The target is the thiol-disulfide oxidoreductase DCC from Aeromonadales, possibly a single domain of it.

Target sequence: MLTVFYDGRCGLCDREIAFYRRHARPGAVRWLNLWEQPPELAAAGLTPARCLQQLHVLDERQQVHTGVNAFVALWRTVPRLAWLARLAQLPPVRWLLALGYRLFLCWYRRQPHVQQCTLNSKQG

Starting minibinder: PSLPELERESERTYDRMMDAADRAYDRAEEEDDEDGDREVGARFLAALLYKFLMGGILAALQNQ

Modelled complex:
């Protein structure tokens, strides 16, 4: 079972998550909303502020995967996207995905709810 | 168009692309063939890349 930490306040993220929830194999993914402060975060040495900087997932062996590696792990749980997960392991494909994801993160990290969480963690 | 309007338009476009991916997935479930998997992956990837590209454009416009 893959554990995915997600931003429950992100509209674009919610649409993508709905696709995964609908099509992932039954029982393959556990979805944990960062804003509910799931205890699994502390157990993995993670914070909500850090997980908002990019996608974080926890595999069955309790290993943390981030960014493109997290997407690949998630795509493996969706049967008709498994071939995409295999392609994304190729270095040039990984690099292009990582670059594109960084472009998205430039916009995402500027969202008010993300900014507020980051500022609160620094003040804390 | 204003920056908030552009963001809303981008979200609507993304939603439409993901809806198409959902429909392609449902068709592939009813028809278990290679073209179904390829179409699902292509539509999903197109939506993902659109989101990535628009994120970069919106971030650049916010710097103005």
């Amino acid at each position: 079972m893959l554990t995915v930490f997600y931003d429950g306040r992100c509209g674009l993220c919610d649409r993508e998550i709905a696709f995964y929830r609908r099509h992932a194999r039954p029982g393959a993914v556990r979805w944990l909303n960062l804003w509910e402060q799931p205890p699994e975060l502390a157990a993995a040495g993670l914070t909500p502020a850090r997980c908002l900087q990019q996608l974080h997932v926890l595999d069955e062996r309790q290993q943390v995967h981030t960014g493109v590696n997290a997407f690949v792990a998630l795509w493996r749980t969706v049967p008709r996207l498994a071939w995409l997960a295999r392609l994304a392991q190729l270095p040039p494909v990984r690099w292009l995905l990582a670059l594109g994801y960084r472009l998205f993160l430039c916009w995402y990290r500027r969202q008010p709810h993300v900014q507020q969480c980051t500022l609160n963690s620094k003040q804390g | 168009p204003s920056l908030p309007e552009l963001e809303r338009e981008s979200e609507r476009t993304y939603d439409r692309m993901m809806d198409a991916a959902d429909r392609a997935y449902d068709r592939a479930e009813e028809e278990d063939d290679e073209d179904g998997d390829r179409e699902v992956g292509a539509r999903f990837l197109a939506a993902l890349l659109y989101k990535f590209l628009m994120g970069g454009i919106l971030a650049a416009l916010q710097n103005q």

Nothing here is measured in the lab: every structure and every outcome is a computed prediction.

The first variant combines F52Y and A59S on the binder's second helix. Phe52 lies against target Gly100, Tyr101 and Phe104, while Ala59 touches target Cys106 and Trp107 and has a backbone hydrogen bond with Arg110. The pair underperforms in silico, so the starting design remains the current lead. Both new residues keep their packing partners, but the bond to Arg110 disappears. That loss may be the cost, though either added hydroxyl could be responsible.

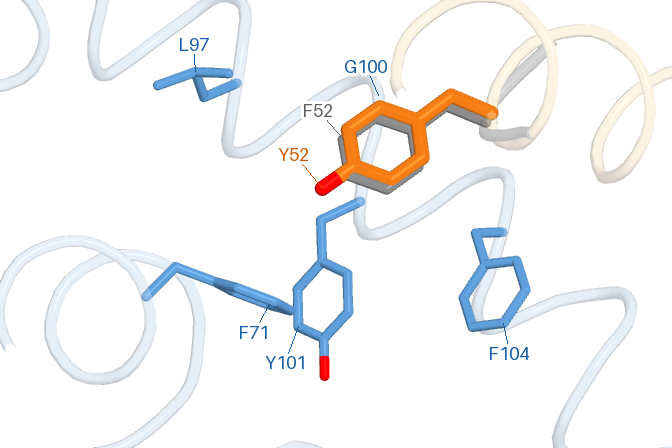
F52Y beside target Gly100, Tyr101 and Phe104, with the old side chain gray, the new one orange and target residues blue. Dashes in these pictures mark polar contacts in a single prediction; the discussion ignores those that don't recur across predictions.

Next come D19E and F44L. On the binder's first helix, Asp19 forms a salt bridge with target Arg15; on its second, Phe44 nestles among target Phe19, Tyr20, Trp75, Leu81 and Leu84. Computed binding goes down. Glu19 preserves the bridge, whereas Leu44 no longer reaches Tyr20 or Leu84, so an underfilled hydrophobic pocket is the likelier cause.

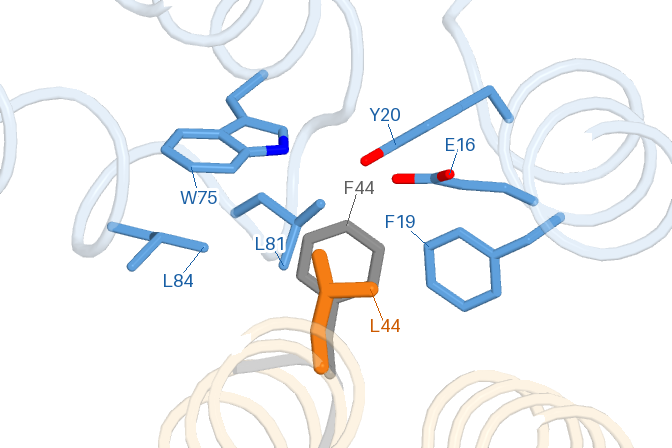
F44L among target Phe19, Tyr20, Trp75, Leu81 and Leu84.

D32N changes a binder loop residue that pairs with target Arg80, and G55S changes a second-helix glycine that only grazes target Leu103, Phe104 and Trp107. The prediction is essentially unchanged, and the current lead stays. Asn32 gives up the salt bridge while Ser55 settles against Phe104 and Trp107; the effects may be small, or may cancel.

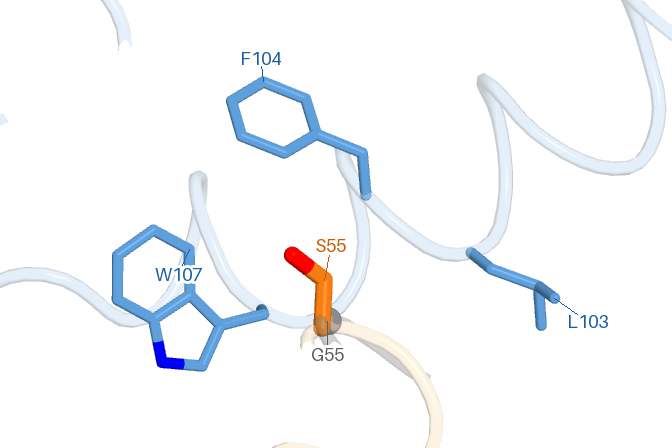
G55S near target Leu103, Phe104 and Trp107.

D19A and Y25L replace the binder aspartate paired with target Arg15 and a first-helix tyrosine that rests on target His23, Val78 and Arg80, hydrogen-bonding to the Arg80 backbone. Computed binding falls sharply. Ala19 cannot form the bridge, and Leu25 loses Val78 and the hydrogen bond while picking up target Phe19. Removing polar anchors at both sites plausibly explains the drop.

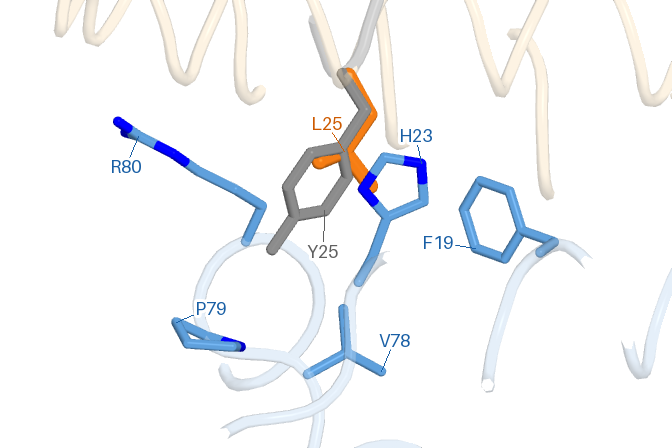
Y25L with target Phe19, His23, Val78 and Arg80.

Another variant joins E29W, at a first-helix glutamate paired with target Arg80, to F44R, at the binder phenylalanine in the hydrophobic pocket. It underperforms badly in silico. The binder can no longer be placed reliably, so there are no new contacts to interpret. Burying a charge among aromatics and leucines is a likely problem, although the tryptophan may contribute.

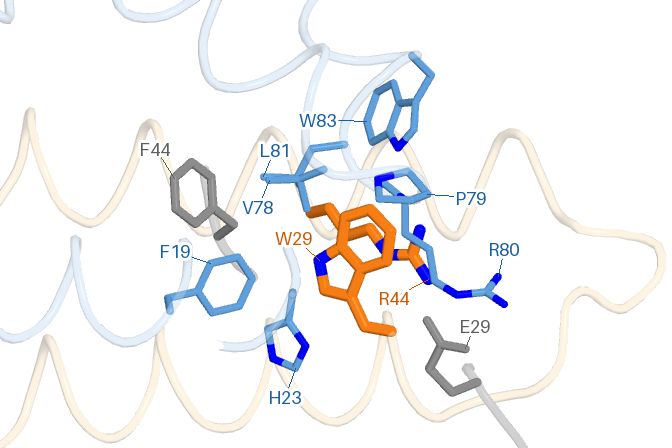
F44R and E29W laid onto the current lead's pose, near target Phe19, Arg80, Leu81 and Trp83.

L48V shortens a second-helix leucine that touches target Trp75. Computed binding holds about level, and the current lead keeps its leucine. Val48 has no consistent partner on the target, which suggests that this contact contributes little.

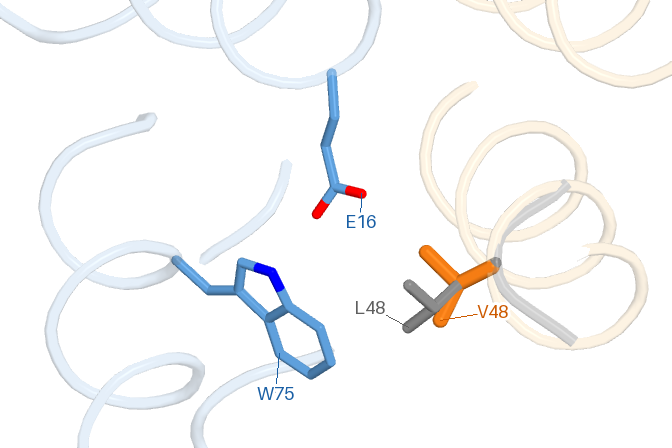
L48V near target Glu16 and Trp75.

D22F is then paired with A59G. Binder Asp22, on the first helix, bridges to target Arg15 and Arg22, touches Phe19 and hydrogen-bonds to His23; binder Ala59 meets target Cys106, Trp107 and Arg110. Together the mutations are expected to hurt. Phe22 spreads over the same patch without the polar bonds, and Gly59 loses nearly all contact. Either could matter, and glycine may also loosen the helix.

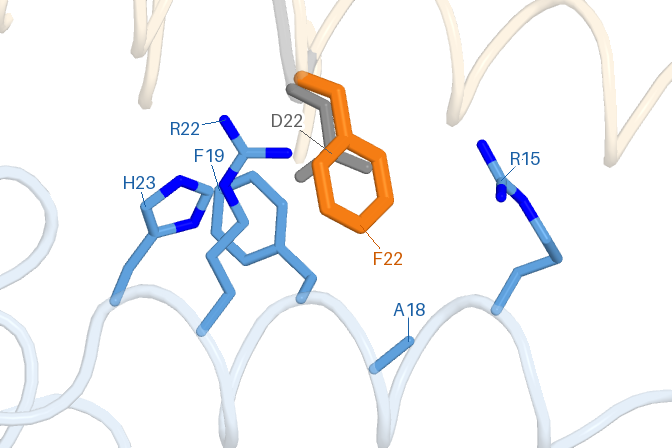
D22F with target Arg15, Phe19, Arg22 and His23.

S10Q lengthens a first-helix serine that has no lasting contact with the target. This variant outperforms the starting design in silico and becomes the current lead, carrying Gln10 forward. The glutamine reaches target Leu12, probably extending the interface with its longer side chain. Elsewhere, binder Tyr14 gains contact with target Glu16, and binder Gln62 with target Arg110. Binder Asp26 also pairs with target Arg22, but that bridge appears in losing variants too, so it is a poor explanation.

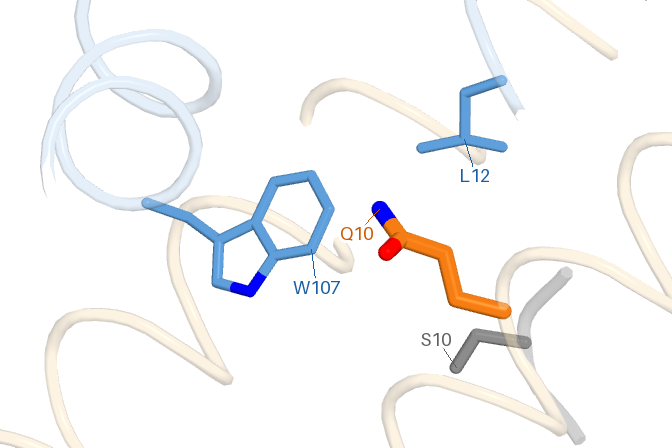
S10Q with target Leu12 and Trp107.

Y25F removes just the hydroxyl from binder Tyr25, which lies on target His23, Val78 and Arg80 and bonds to the Arg80 backbone. Computed binding drops. The ring keeps all its neighbors, so the missing hydrogen bond is the natural explanation, consistent with the earlier variant containing Leu25.

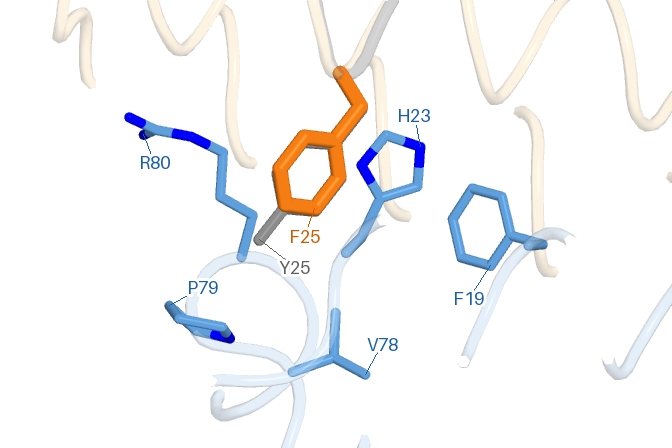
Y25F beside target His23, Val78 and Arg80.

D22V alters binder Asp22, which in the current lead pairs with target Arg15 and hydrogen-bonds to His23. The mutation is expected to hurt. Valine touches target Phe19, Arg22 and His23 but makes neither polar bond. As with phenylalanine here, nonpolar contact seems a poor substitute for a carboxylate facing basic residues.

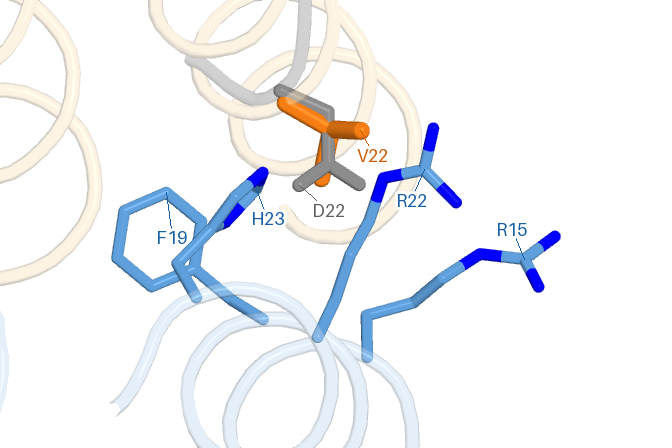
D22V among target Arg15, Phe19, Arg22 and His23.

D33E and L58M change a binder loop aspartate at the fringe of target Arg80 and a second-helix leucine resting on target Trp107. They make no real difference in silico and are not kept. Glu33 stays peripheral and Met58 still meets Trp107, which apparently accepts either hydrophobic side chain.

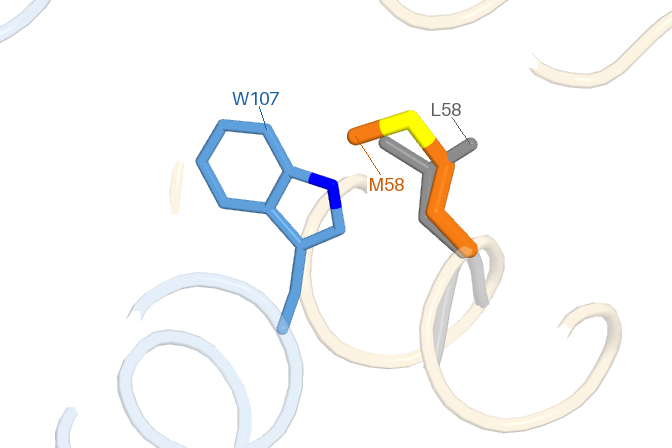
L58M beside target Trp107.

With E29K and D32E, the mutations fall on binder residues that each form a salt bridge with target Arg80. Computed binding scarcely moves, leaving the current lead in place. Both bridges are lost, and even the reversed charge is tolerated, perhaps because side chains in and near the loop can turn toward solvent.

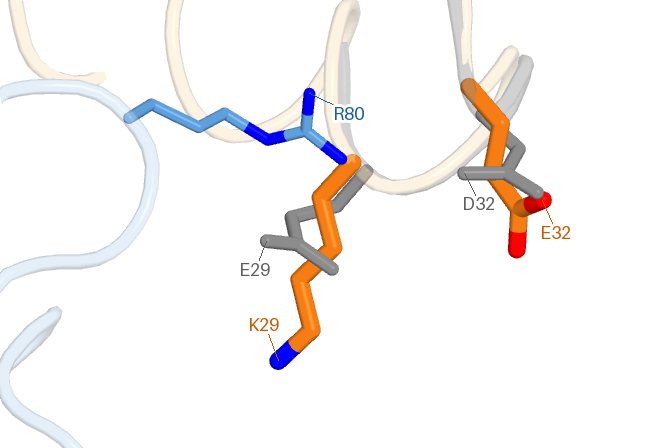
E29K and D32E with target Arg80.

D33E is also tried alone, at the binder loop position that only skims target Arg80. The predicted effect is neutral, and the aspartate stays. Glutamate engages the arginine no more closely, so its extra length seems to offer nothing.

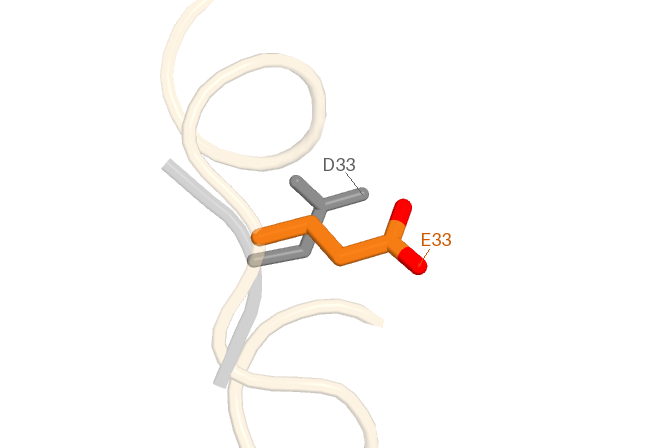
D33E, with no target residue near enough to draw.

D37R reverses the charge of binder Asp37, a second-helix residue that lies against target Arg80, forms a salt bridge with it and has a backbone hydrogen bond with Trp83. The variant underperforms in silico. Arg37 still touches Arg80, but both polar bonds are gone and like charges now sit close together, making repulsion a likely cause.

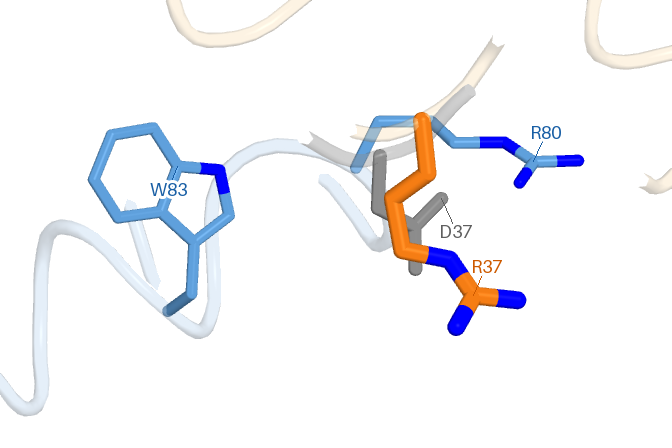
D37R with target Arg80 and Trp83.

E29S and F52L replace the binder glutamate paired with target Arg80 and the binder ring lying on target Gly100, Tyr101 and Phe104. Computed binding declines. Ser29 loses the bridge, Leu52 loses Tyr101, and binder Lys51 slips off target Leu12. Since losing that bridge was tolerated before, suspicion leans toward Leu52, but the pair does not isolate it.

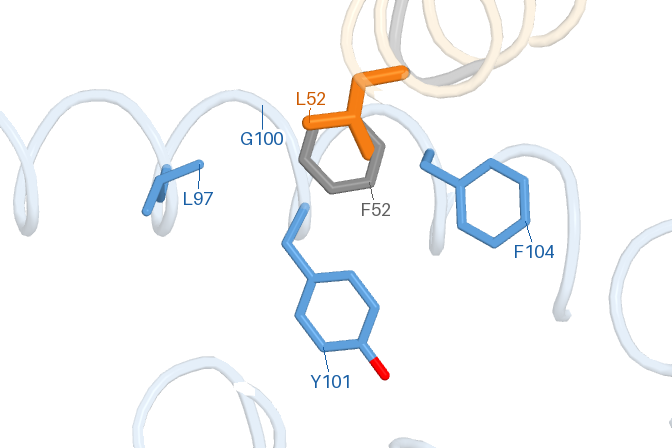
F52L near target Gly100, Tyr101 and Phe104.

Q62F puts an aromatic ring near the binder's C-terminus, where Gln62 touches target Arg110. It is expected to hurt severely. Phe62 still touches Arg110, so the local contacts do not explain the result. On the other helix, binder Tyr14 loses target Glu16 and binder Asp15 loses target Arg15, which may reflect a shift in how the whole binder sits.

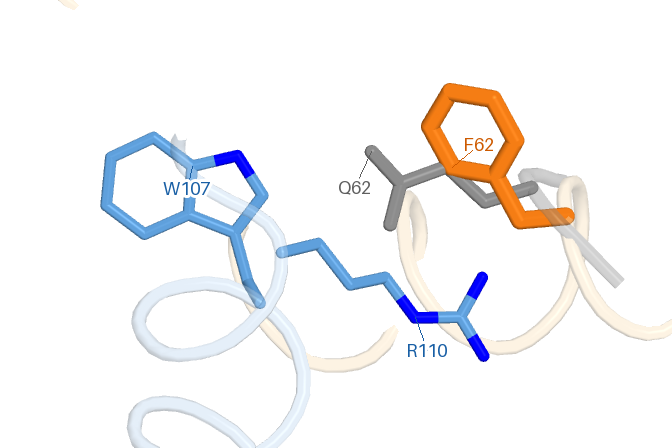
Q62F with target Trp107 and Arg110.

D37S and F52N change the binder aspartate that engages target Arg80 and Trp83 and the binder phenylalanine over target Gly100, Tyr101 and Phe104. Computed binding goes up, and both mutations enter the current lead. Ser37 trades the salt bridge for a hydrogen bond to Arg80 and keeps the backbone bond with Trp83, so a neutral polar partner appears sufficient. Asn52 retains Gly100 and Phe104 but loses Tyr101, just as Leu52 did, so that loss alone cannot account for the earlier decline. The contacts do not clearly explain this gain, and neither mutation can be credited alone.

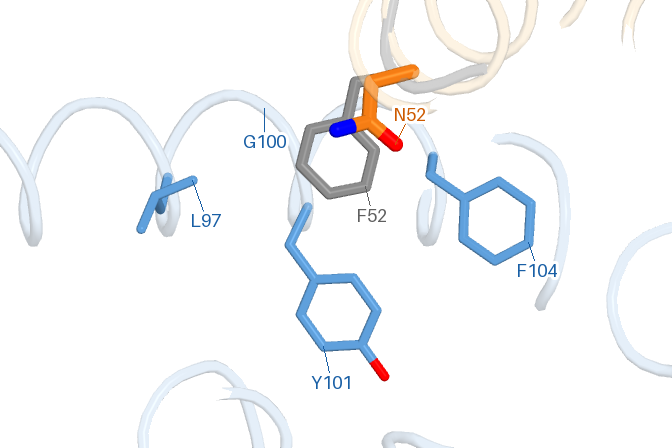
F52N beside target Gly100, Tyr101 and Phe104.

The best design overall carries S10Q, D37S and F52N. It outperforms the starting design in silico, and its interface is predicted with confidence.

Final minibinder: PSLPELEREQERTYDRMMDAADRAYDRAEEEDDEDGSREVGARFLAALLYKNLMGGILAALQNQ

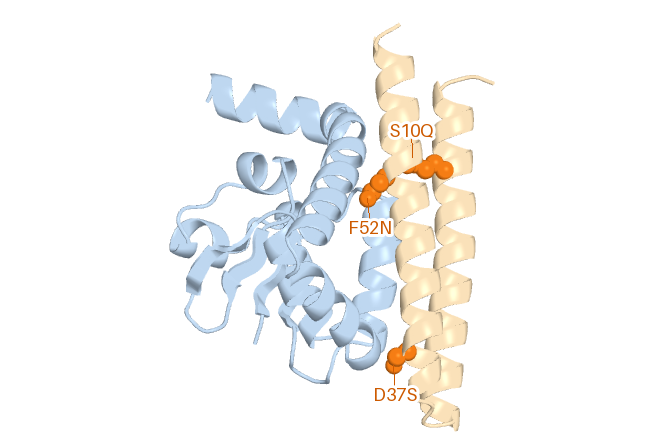
The whole final complex, with the target pale blue, the binder pale orange and the S10Q, D37S and F52N side chains as orange spheres.

Against this target, the predictions favor a hydrophobic center flanked by specific polar bonds. Binder Phe44 fills the pocket lined by target Phe19, Tyr20, Trp75 and Leu81, and a large aromatic looks preferable there, although leucine and arginine were tried only alongside other mutations. Single mutations give firmer support to binder Asp22, whose carboxylate engages target Arg15 and His23, and binder Tyr25, whose hydroxyl reaches the target Arg80 backbone. They also favor binder Gln10, long enough to meet target Leu12. An acid at binder position 19 is probably worth keeping for target Arg15.

Binder position 37 suits a small polar partner for target Arg80, either serine or aspartate. Position 52 need not be aromatic, at least when asparagine there accompanies Ser37, and alanine remains the safest choice at 59, against target Cys106 and Trp107. Binder positions 29, 32, 33, 48, 55 and 58 each tolerate some change. The predictions argue against arginine at 37, nonpolar replacements at 22, loss of the hydroxyl at 25, phenylalanine at 62 and, most likely, a buried charge at 44.